Mutating an antibody Fv against the chemotaxis protein CheW

The target was CheW from Haloarculaceae, an adaptor protein that couples chemotaxis receptors to their kinase. The site was built mostly from strands and loops, where hydrophobic side chains lay among acidic ones and a loop presented an arginine. All structures and effects on binding were computed, not measured.

CheW sequence: MSGGTATVDAPEQVLVFSLGADRFCVGIDRIDEIVEADTVSSLPGAPPLVEGVMNLRGETTTVIDPSSVLDGDSTATTRQVIIFDTDDDRKVGWLVDRVHRVEDLADPETEPVEDNQYVEGILQTDDGFVLWVAPGPVHSRLD

Starting Fv: VH: QVQLKQSDAELVKPGASVKISCKASGYELIFYRLHWVKQKPEQGLDWIGYINALTDKVKYNEKFKDKVTLTADKSSSTASMHLNSLTSEDSAVYFCKRDPEKFDYWGQGTTLTVSS VL: DILMTQSHKFMSTSVGDRVSITCKASQDIEYMLAWYQQKPGRSPKVLIYSASSRYTGVPDRFTGSGSGTDFTLTISNVQSEDLTDYFCQQDYGDVLTFGVGTKLELK

Folding the sequences together gives this model.
């Protein structure tokens, strides 16, 4: 019999987004807002995770491209940024192909995922399965 | 096409409460902050606050925080502003507006008249 | 709060003229300023965002300039439909504040 994996409590609400053909979600608790990606300024010499910066109402936000750590294949020419609040008062944005919706998860069923530290599991939504992403581990790559 | 449709004009008595609604169509309410703005006749515009329908978080202008409560209902795509303890100073046109300004759109306004 | 000052409440002009409406912020707001037009009984309509970017469909005769604390809306070749109210708005931070407006009227 194979060993079990650790389970974590799925969030009650998630934001569903895509990178290419792949669907992901993240718990809504850490999200501040969604904005369009038309003002991201690249930073020469930045690591592959960092796409650039944007100035959002006088506050600098670091914008990352999570496709490099989530193995997504971005294909969109016009993208959106999901703005997160972090524990240390930084604003971090995720450049994603499209934000779809907020999904309410009443008694969600989760399936564990092995070999990916950024993914907590697979969740069933109304439109199929999505990969549930943990923002903390993703953001820790910036340290 | 984007539309922010506000509820009809209200005539109310001092001391009453009122709810002004703003129904969004042509876009998803969760993608934009929604602001509320007060305009008295022949006067400037006063910012009341915003609601983030994605997270239900609100921010109030301090001078309105005891007067106003902002809510949003994602399922009906409707944001609402509740005003309590009405006085003649609350008589104004109230607008909902979408941010940011690159994607600006305003409701048609709701005239509130508080009888003296 | 960031105070937005429009020094002229009224300005007189003639059709075909060039007019400049000014707005001053009480602190540095970078480029985070919008200009609105409002006709009587109507909702405000944005003309310029981010100090100098023209909103979709706004005629070329409307031009925004400035940064920091001093901003200008210039209307070249004024048309009769331009004789109405104009006000600025800052969006630096989470709080919006508005200028009191400048009414553009026929000389």
């Amino acid at each position: 019999m194979s060993g079990g994996t650790a389970t974590v409590d799925a969030p009650e609400q998630v934001l569903v987004f895509s990178l290419g053909a792949d669907r992901f979600c993240v718990g809504i608790d850490r999200i501040d807002e969604i904005v369009e990606a038309d003002t991201v300024s690249s930073l020469p010499g930045a690591p592959p995770l960092v796409e650039g910066v944007m100035n959002l109402r006088g506050e600098t936000t670091t914008v990352i491209d999570p496709s490099s750590v989530l193995d997504g294949d971005s294909t969109a020419t016009t993208r959106q940024v999901i703005i997160f609040d972090t524990d240390d008062d930084r604003k971090v944005g995720w450049l994603v192909d499209r934000v779809h919706r907020v999904e309410d998860l009443a008694d969600p069923e989760t399936e564990p995922v092995e070999d990916n530290q950024y993914v907590e599991g697979i969740l069933q939504t109304d439109d199929g399965f999505v990969l549930w992403v943990a923002p903390g581990p993703v953001h820790s790559r910036l340290d | 096409q984007v539309q922010l449709k506000q509820s009809d004009a209200e005539l109310v008595k001092p001391g009453a409460s009122v709810k002004i609604s703003c129904k969004a169509s042509g876009y998803e309410l969760i993608f934009y902050r929604l602001h509320w703005v007060k305009q008295k006749p022949e006067q400037g515009l006063d910012w009341i606050g915003y609601i983030n329908a994605l997270t239900d978080k609100v921010k109030y202008n301090e001078k309105f925080k005891d007067k106003v409560t902002l809510t949003a209902d994602k399922s009906s795509s409707t944001a609402s502003m509740h005003l309590n303890s009405l006085t003649s100073e609350d008589s104004a046109v109230y607008f909902c507006k979408r941010d940011p300004e690159k994607f600006d759109y305003w409701g048609q306004g709701t005239t509130l008249t508080v009888s003296s | 709060d960031i105070l937005m000052t429009q020094s002229h409440k009224f300005m007189s002009t003639s059709v075909g003229d060039r007019v400049s409406i000014t707005c001053k912020a009480s602190q540095d707001i970078e480029y985070m300023l919008a200009w609105y037009q409002q006709k009587p009984g109507r909702s405000p309509k944005v003309l310029i965002y981010s100090a100098s970017s023209r909103y979709t469909g706004v005629p070329d005769r409307f031009t925004g300039s400035g940064s920091g604390t001093d901003f200008t809306l210039t209307i070249s070749n004024v048309q009769s439909e331009d004789l109405t109210d104009y006000f600025c708005q800052q969006d630096y931070g989470d709080v919006l504040t508005f200028g009191v407006g400048t009414k553009l009227e026929l000389k």

Residues are numbered sequentially along each chain, not by an antibody scheme. At the start, VH I30, F31 and L54 covered a patch formed by CheW I31, I34, V99 and R101, while VH K57 and K102 paired with CheW D85 and D38, respectively. VL, joined by VH R33, gathered around the loop holding CheW R57 and G58. Each variant was made from and compared with the reference, the best design up to that point.

VH F103Y with VL D91N was predicted to be advantageous. In CDR-H3, the tyrosine kept the phenylalanine's packing against CheW E36 and added a hydrogen bond, and VH Y32 and K102 also engaged that glutamate. VL residue 91 only grazed CheW R57 before and after. Better polar pairing with CheW E36 was a plausible cause, although neither mutation was tested alone. This variant became the reference.

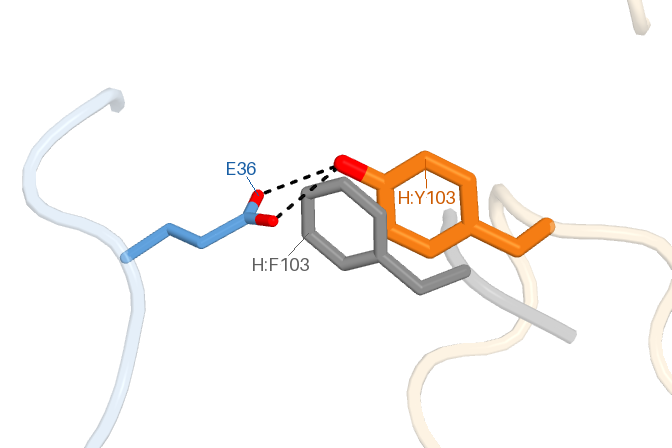
VH F103Y beside CheW E36, with the old side chain in gray, the new one in orange and the target in blue. In every panel, a dashed line is a polar contact in that particular model; the text counts only contacts that most of the models share.

VH F31S with VL Y92H was predicted to be tolerated, with little change either way. In CDR-H1, serine gave up the phenylalanine's packing on CheW I34 and V99 and only brushed CheW I34 and Q80. In CDR-L3, histidine lay against CheW G58 as tyrosine had. The contacts did not explain why the lost packing cost so little. The reference stayed.

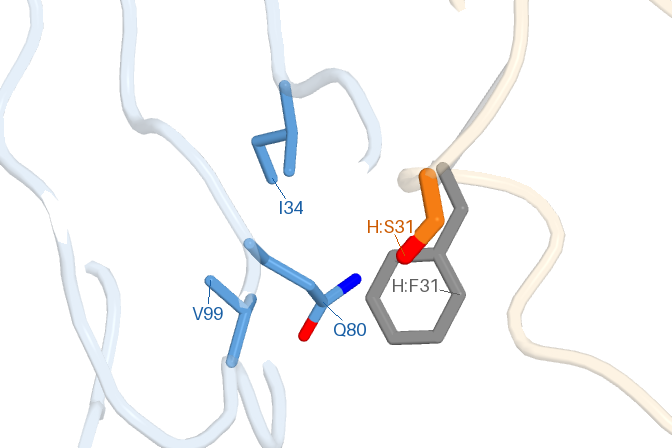
VH F31S with CheW I34, Q80 and V99.

The calculation strongly disfavored VH N52W with VH K102Y. The CDR-H2 asparagine had hydrogen-bonded to the backbone of CheW D32, and the CDR-H3 lysine had formed salt bridges with CheW E36 and D38. The variant could not be placed reliably, so its contacts were unknown, but added bulk and lost positive charge were both possible causes.

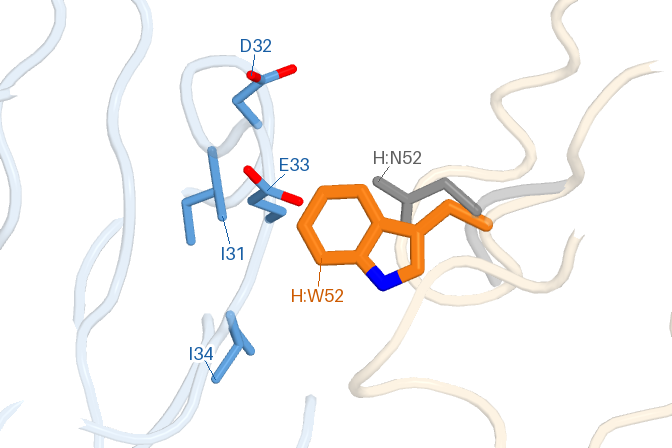
VH N52W with CheW I31, D32, E33 and I34.

Pairing VH T55S with VL G93I was predicted to be severely damaging. The threonine had only skimmed CheW I31 and D32, whereas the CDR-L3 glycine had made a backbone-to-backbone hydrogen bond with CheW R57. No dependable pose emerged. Glycine permits close approaches and backbone angles that isoleucine resists, which made the VL mutation the likelier suspect, though an unproven one.

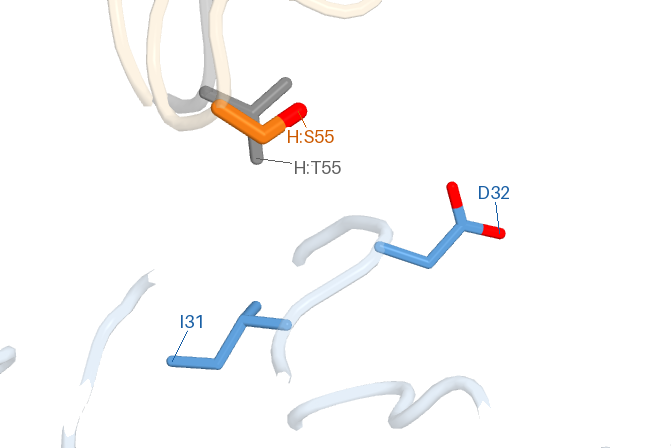
VH T55S beside CheW I31 and D32.

VH L54Q with VL D94F was heavily disfavored by the calculation. The CDR-H2 leucine had rested on CheW I31, E33 and I34, while the aspartate made only light contact with CheW R57 in this reference. The new arrangement was uncertain. A polar amide may have suited the isoleucines poorly, and phenylalanine removed a negative charge near the arginine.

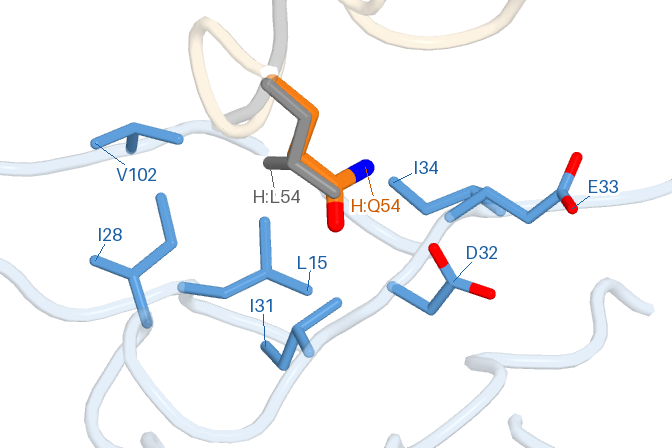
VH L54Q, laid onto the earlier design's pose, with CheW I28, I31, E33, I34 and nearby residues.

The combination of VH Y32L, VL E30A and VL Y92F was predicted to be highly damaging. Leucine lost the tyrosine's hydrogen bond to CheW E36, and alanine lost the glutamate's bond to CheW N55, while phenylalanine still lay on CheW G58. VH I30 also left CheW R101 and V102. New salt bridges from VH R33 to CheW D32 and E33 apparently did not compensate.

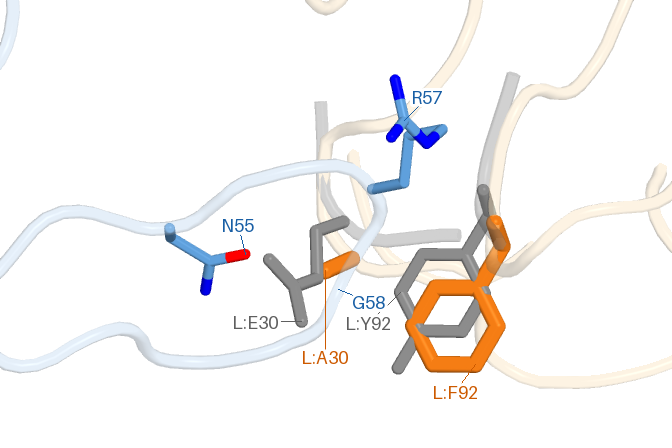
VL Y92F and VL E30A with CheW N55, R57 and G58.

For VH R33Q with VL M32S, the prediction was again one of severe damage. Both original side chains had packed against CheW R57, and the variant had no trustworthy pose. Removing an arginine from beside another arginine should ease repulsion, but these long side chains may have mattered more as surfaces enclosing the target residue.

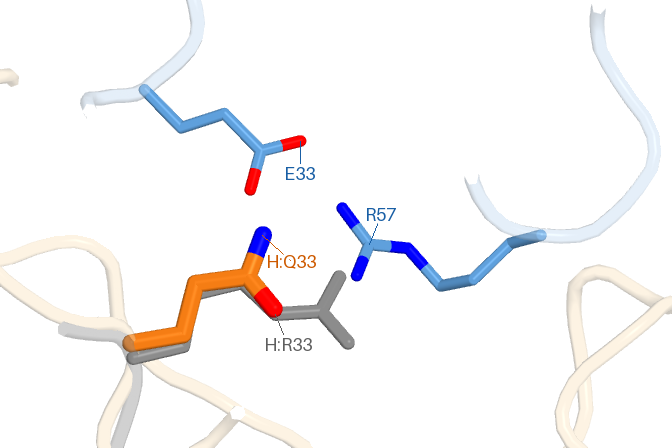
VH R33Q with CheW E33 and R57.

VH Y32H, VL E30Q and VL Y92H together were favored by the calculation. In CDR-L1, glutamine kept the hydrogen bond to CheW N55 and added one to the backbone of CheW G58, probably because an amide can donate hydrogen bonds where a carboxylate cannot. VH H32 packed against CheW E36 instead of bonding to it, and VL H92 lightly touched CheW R57 and G58. The gain could not be assigned to any single mutation, and all three entered the reference.

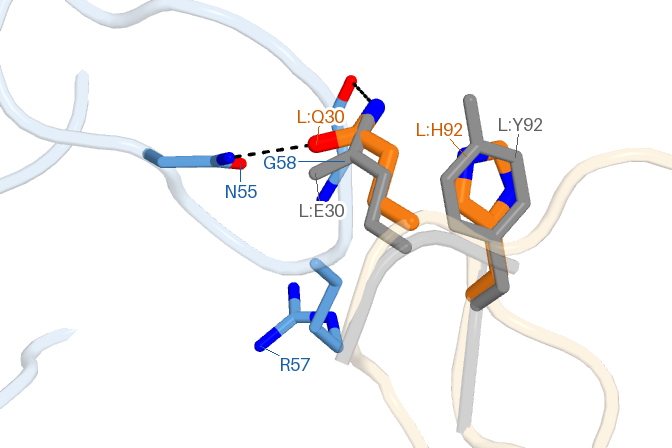
VL E30Q and VL Y92H with CheW N55, R57 and G58.

VH K102E with VL Q30Y was predicted to be very damaging. The first mutation put a negative charge where lysine had paired with CheW D38, and the second removed the amide that had bonded to CheW N55 and G58. Repulsion and lost hydrogen bonds were reasonable explanations, but the modelled complex was too uncertain to confirm either.

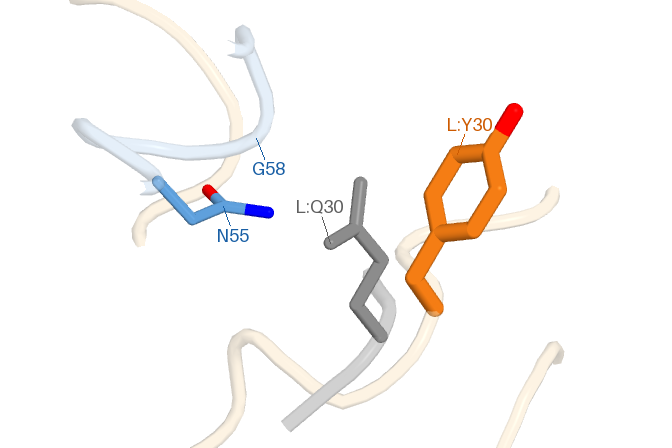
VL Q30Y beside CheW N55 and G58.

VH T55N with VH P100E was predicted to be advantageous. Where threonine had hardly reached CheW I31 and D32, the CDR-H2 asparagine hydrogen-bonded to their backbone, and VH K57 regained its salt bridge with CheW D85. VH residue 100 had no stable target contact in either form. The amide's fit to exposed backbone offered the simplest explanation, although replacing proline could have altered CDR-H3 indirectly. Both mutations were carried into the reference.

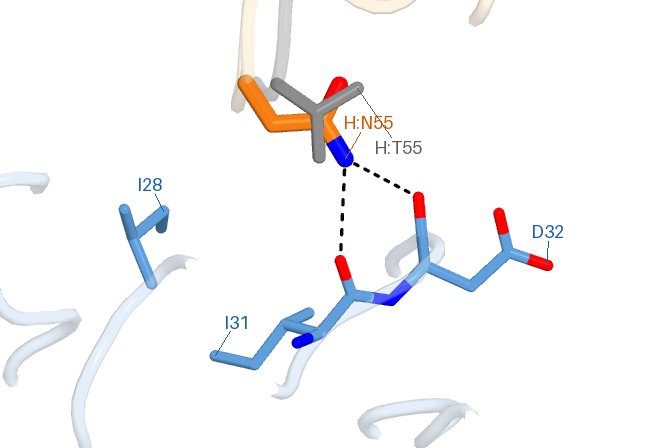
VH T55N with CheW I28, I31 and D32.

VH N52Y with VL H92Q was disfavored by the calculation. Tyrosine exchanged the asparagine's bond to the CheW D32 backbone for one to the CheW I34 backbone and packed on CheW D32 and E33. Meanwhile, VH L54 lost its packing on CheW E33 and I34, and VH N55 lost its bond to CheW D32, suggesting that the ring displaced its neighbors. VL Q92 also sat more loosely on CheW G58 than histidine did in this reference.

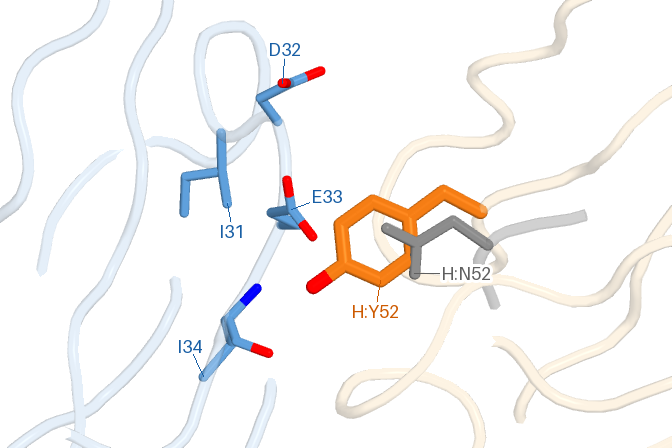
VH N52Y with CheW I31, D32, E33 and I34.

Combining VH F31I and VH L54K was predicted to be severely damaging. Isoleucine stayed on CheW I34 and traded CheW V99 for V35 and Q80. Lysine, replacing a leucine that had covered CheW I28, E33 and I34, lay along CheW I31 and I34 and bonded to the backbone of the former. However, VH N55 lost its backbone bonds and VH K57 its bridge to CheW D85, so the new contacts seemingly displaced more valuable ones.

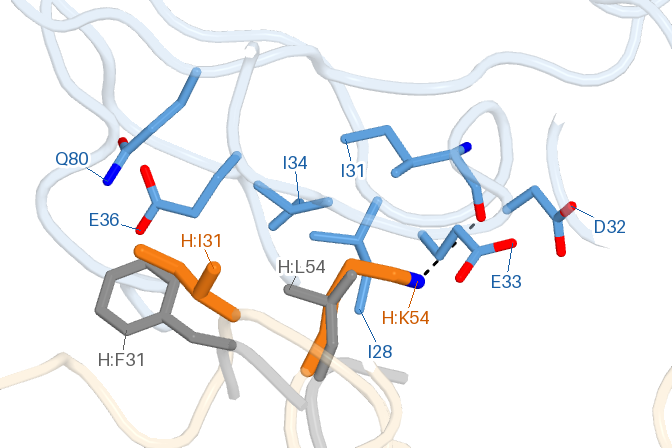
VH L54K and VH F31I with CheW I28, I31, I34, Q80 and nearby residues.

The variant carrying VH R33P, VH L54R and VL G93A was strongly disfavored by the calculation. It altered the packing and backbone partners of CheW R57 and put a charge where leucine had met CheW I28 and I34. Proline may also have distorted CDR-H1. With no credible pose, these effects could not be separated.

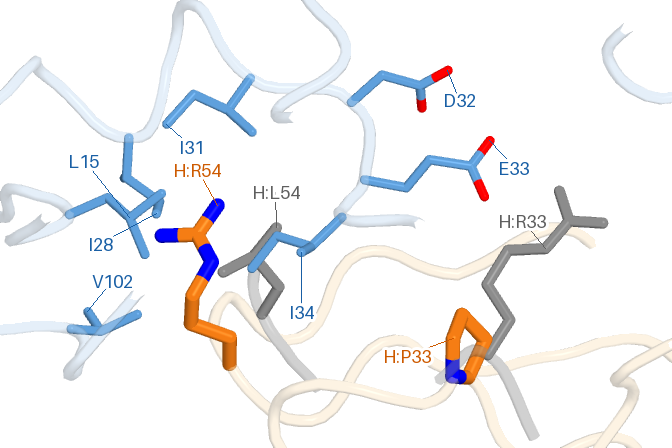
VH L54R and VH R33P, laid onto the earlier design's pose, with CheW I28, E33, I34 and nearby residues.

VH R33M with VL G93E was predicted to do great damage. Methionine only brushed CheW E33 and R57, losing the arginine's packing, and glutamate lost the glycine's backbone bond to CheW R57. The salt bridge from VL D94 to that arginine disappeared too, as did some CDR-H2 contacts. Both mutations looked sensible by charge alone, which suggested that close fit mattered more here.

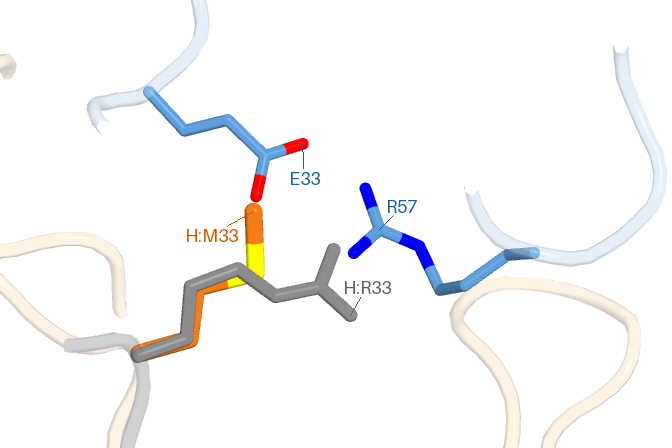
VH R33M with CheW E33 and R57.

VH L54Q with VH N55K was sharply disfavored by the calculation. The pose shifted, and glutamine bonded to the CheW I28 backbone in place of the leucine's packing. Lysine gave up the asparagine's backbone bonds, lay against CheW D32 and took over CheW D85 from VH K57. VH F31 found new contacts, but VL D94 lost its salt bridge to CheW R57, so the disturbance appeared to spread well beyond CDR-H2.

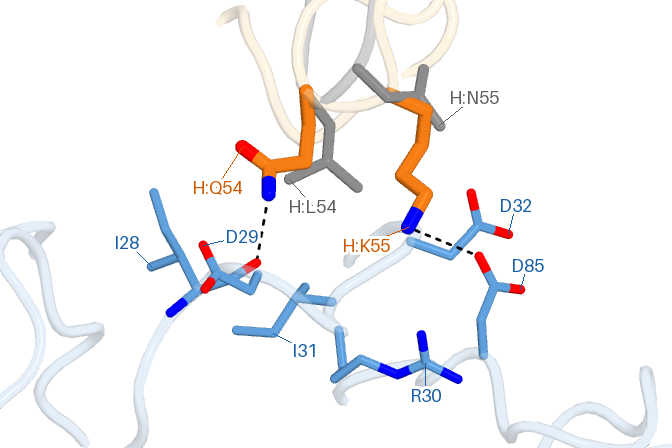
VH L54Q and VH N55K, with the old binder laid onto the new pose, near CheW residues including I28, I31, D32 and D85.

VH N55T, VL N91D and VL H92Y, each a return to the starting residue, were together predicted to be highly damaging. Threonine lost the bonds to the backbone of CheW I31 and D32. VL residue 91 still grazed CheW R57 and VL residue 92 still lay on CheW G58, but VL D94 lost its salt bridge. The result was consistent with a useful role for VH N55 without isolating it.

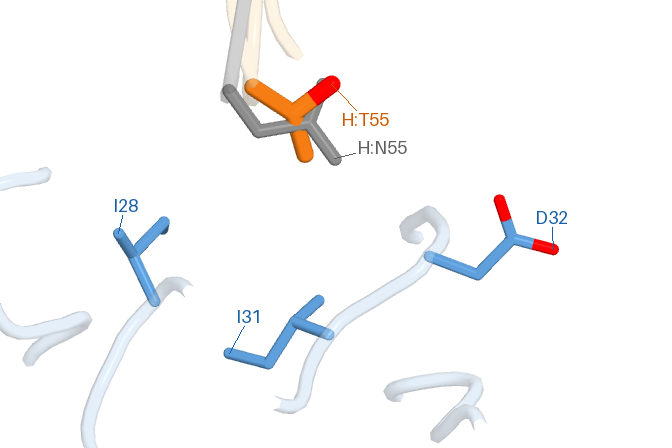
VH N55T with CheW I28, I31 and D32.

The best design was therefore the reference established by VH T55N and P100E, which also carried VH Y32H and F103Y and VL E30Q, D91N and Y92H. The calculation favored it greatly over the start, and its interface was predicted with confidence.

Final Fv: VH: QVQLKQSDAELVKPGASVKISCKASGYELIFHRLHWVKQKPEQGLDWIGYINALNDKVKYNEKFKDKVTLTADKSSSTASMHLNSLTSEDSAVYFCKRDEEKYDYWGQGTTLTVSS VL: DILMTQSHKFMSTSVGDRVSITCKASQDIQYMLAWYQQKPGRSPKVLIYSASSRYTGVPDRFTGSGSGTDFTLTISNVQSEDLTDYFCQQNHGDVLTFGVGTKLELK

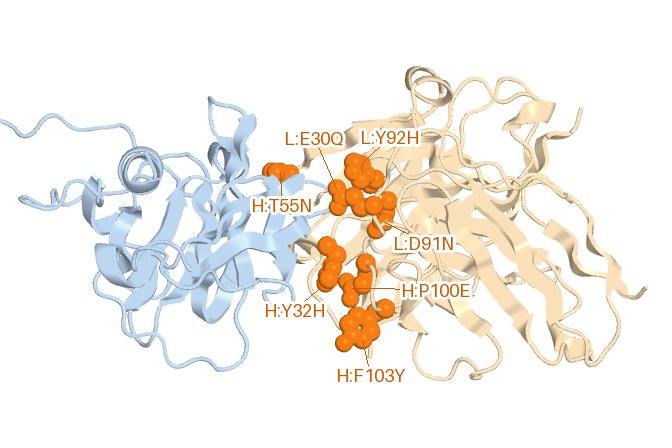
The final complex, with CheW in pale blue, the Fv in pale orange and the side chains that differ from the start as orange spheres.

Along CheW I28 to I34, the predictions favored hydrophobic packing flanked by compact amides: leucine at VH 54, with asparagines at VH 52 and 55 bonding to the target backbone. VH I30 and F31 extended the packing toward CheW V99, R101 and V102, although a variant with serine at VH 31 was tolerated. Lysines at VH 57 and 102 met the acidic CheW D32, D85 and D38.

Around CheW R57, the predictions favored a close enclosure, with long side chains at VH R33 and VL M32, salt bridges from VH D99 and VL D94, and glycine at VL 93 for the backbone bond. Glutamine at VL 30 linked CheW N55 and G58. The changes to avoid, each judged only alongside other mutations, were aromatic rings at VH 52, polar or charged residues at VH 54, any side chain at VL 93, and replacement of VH R33 or K102.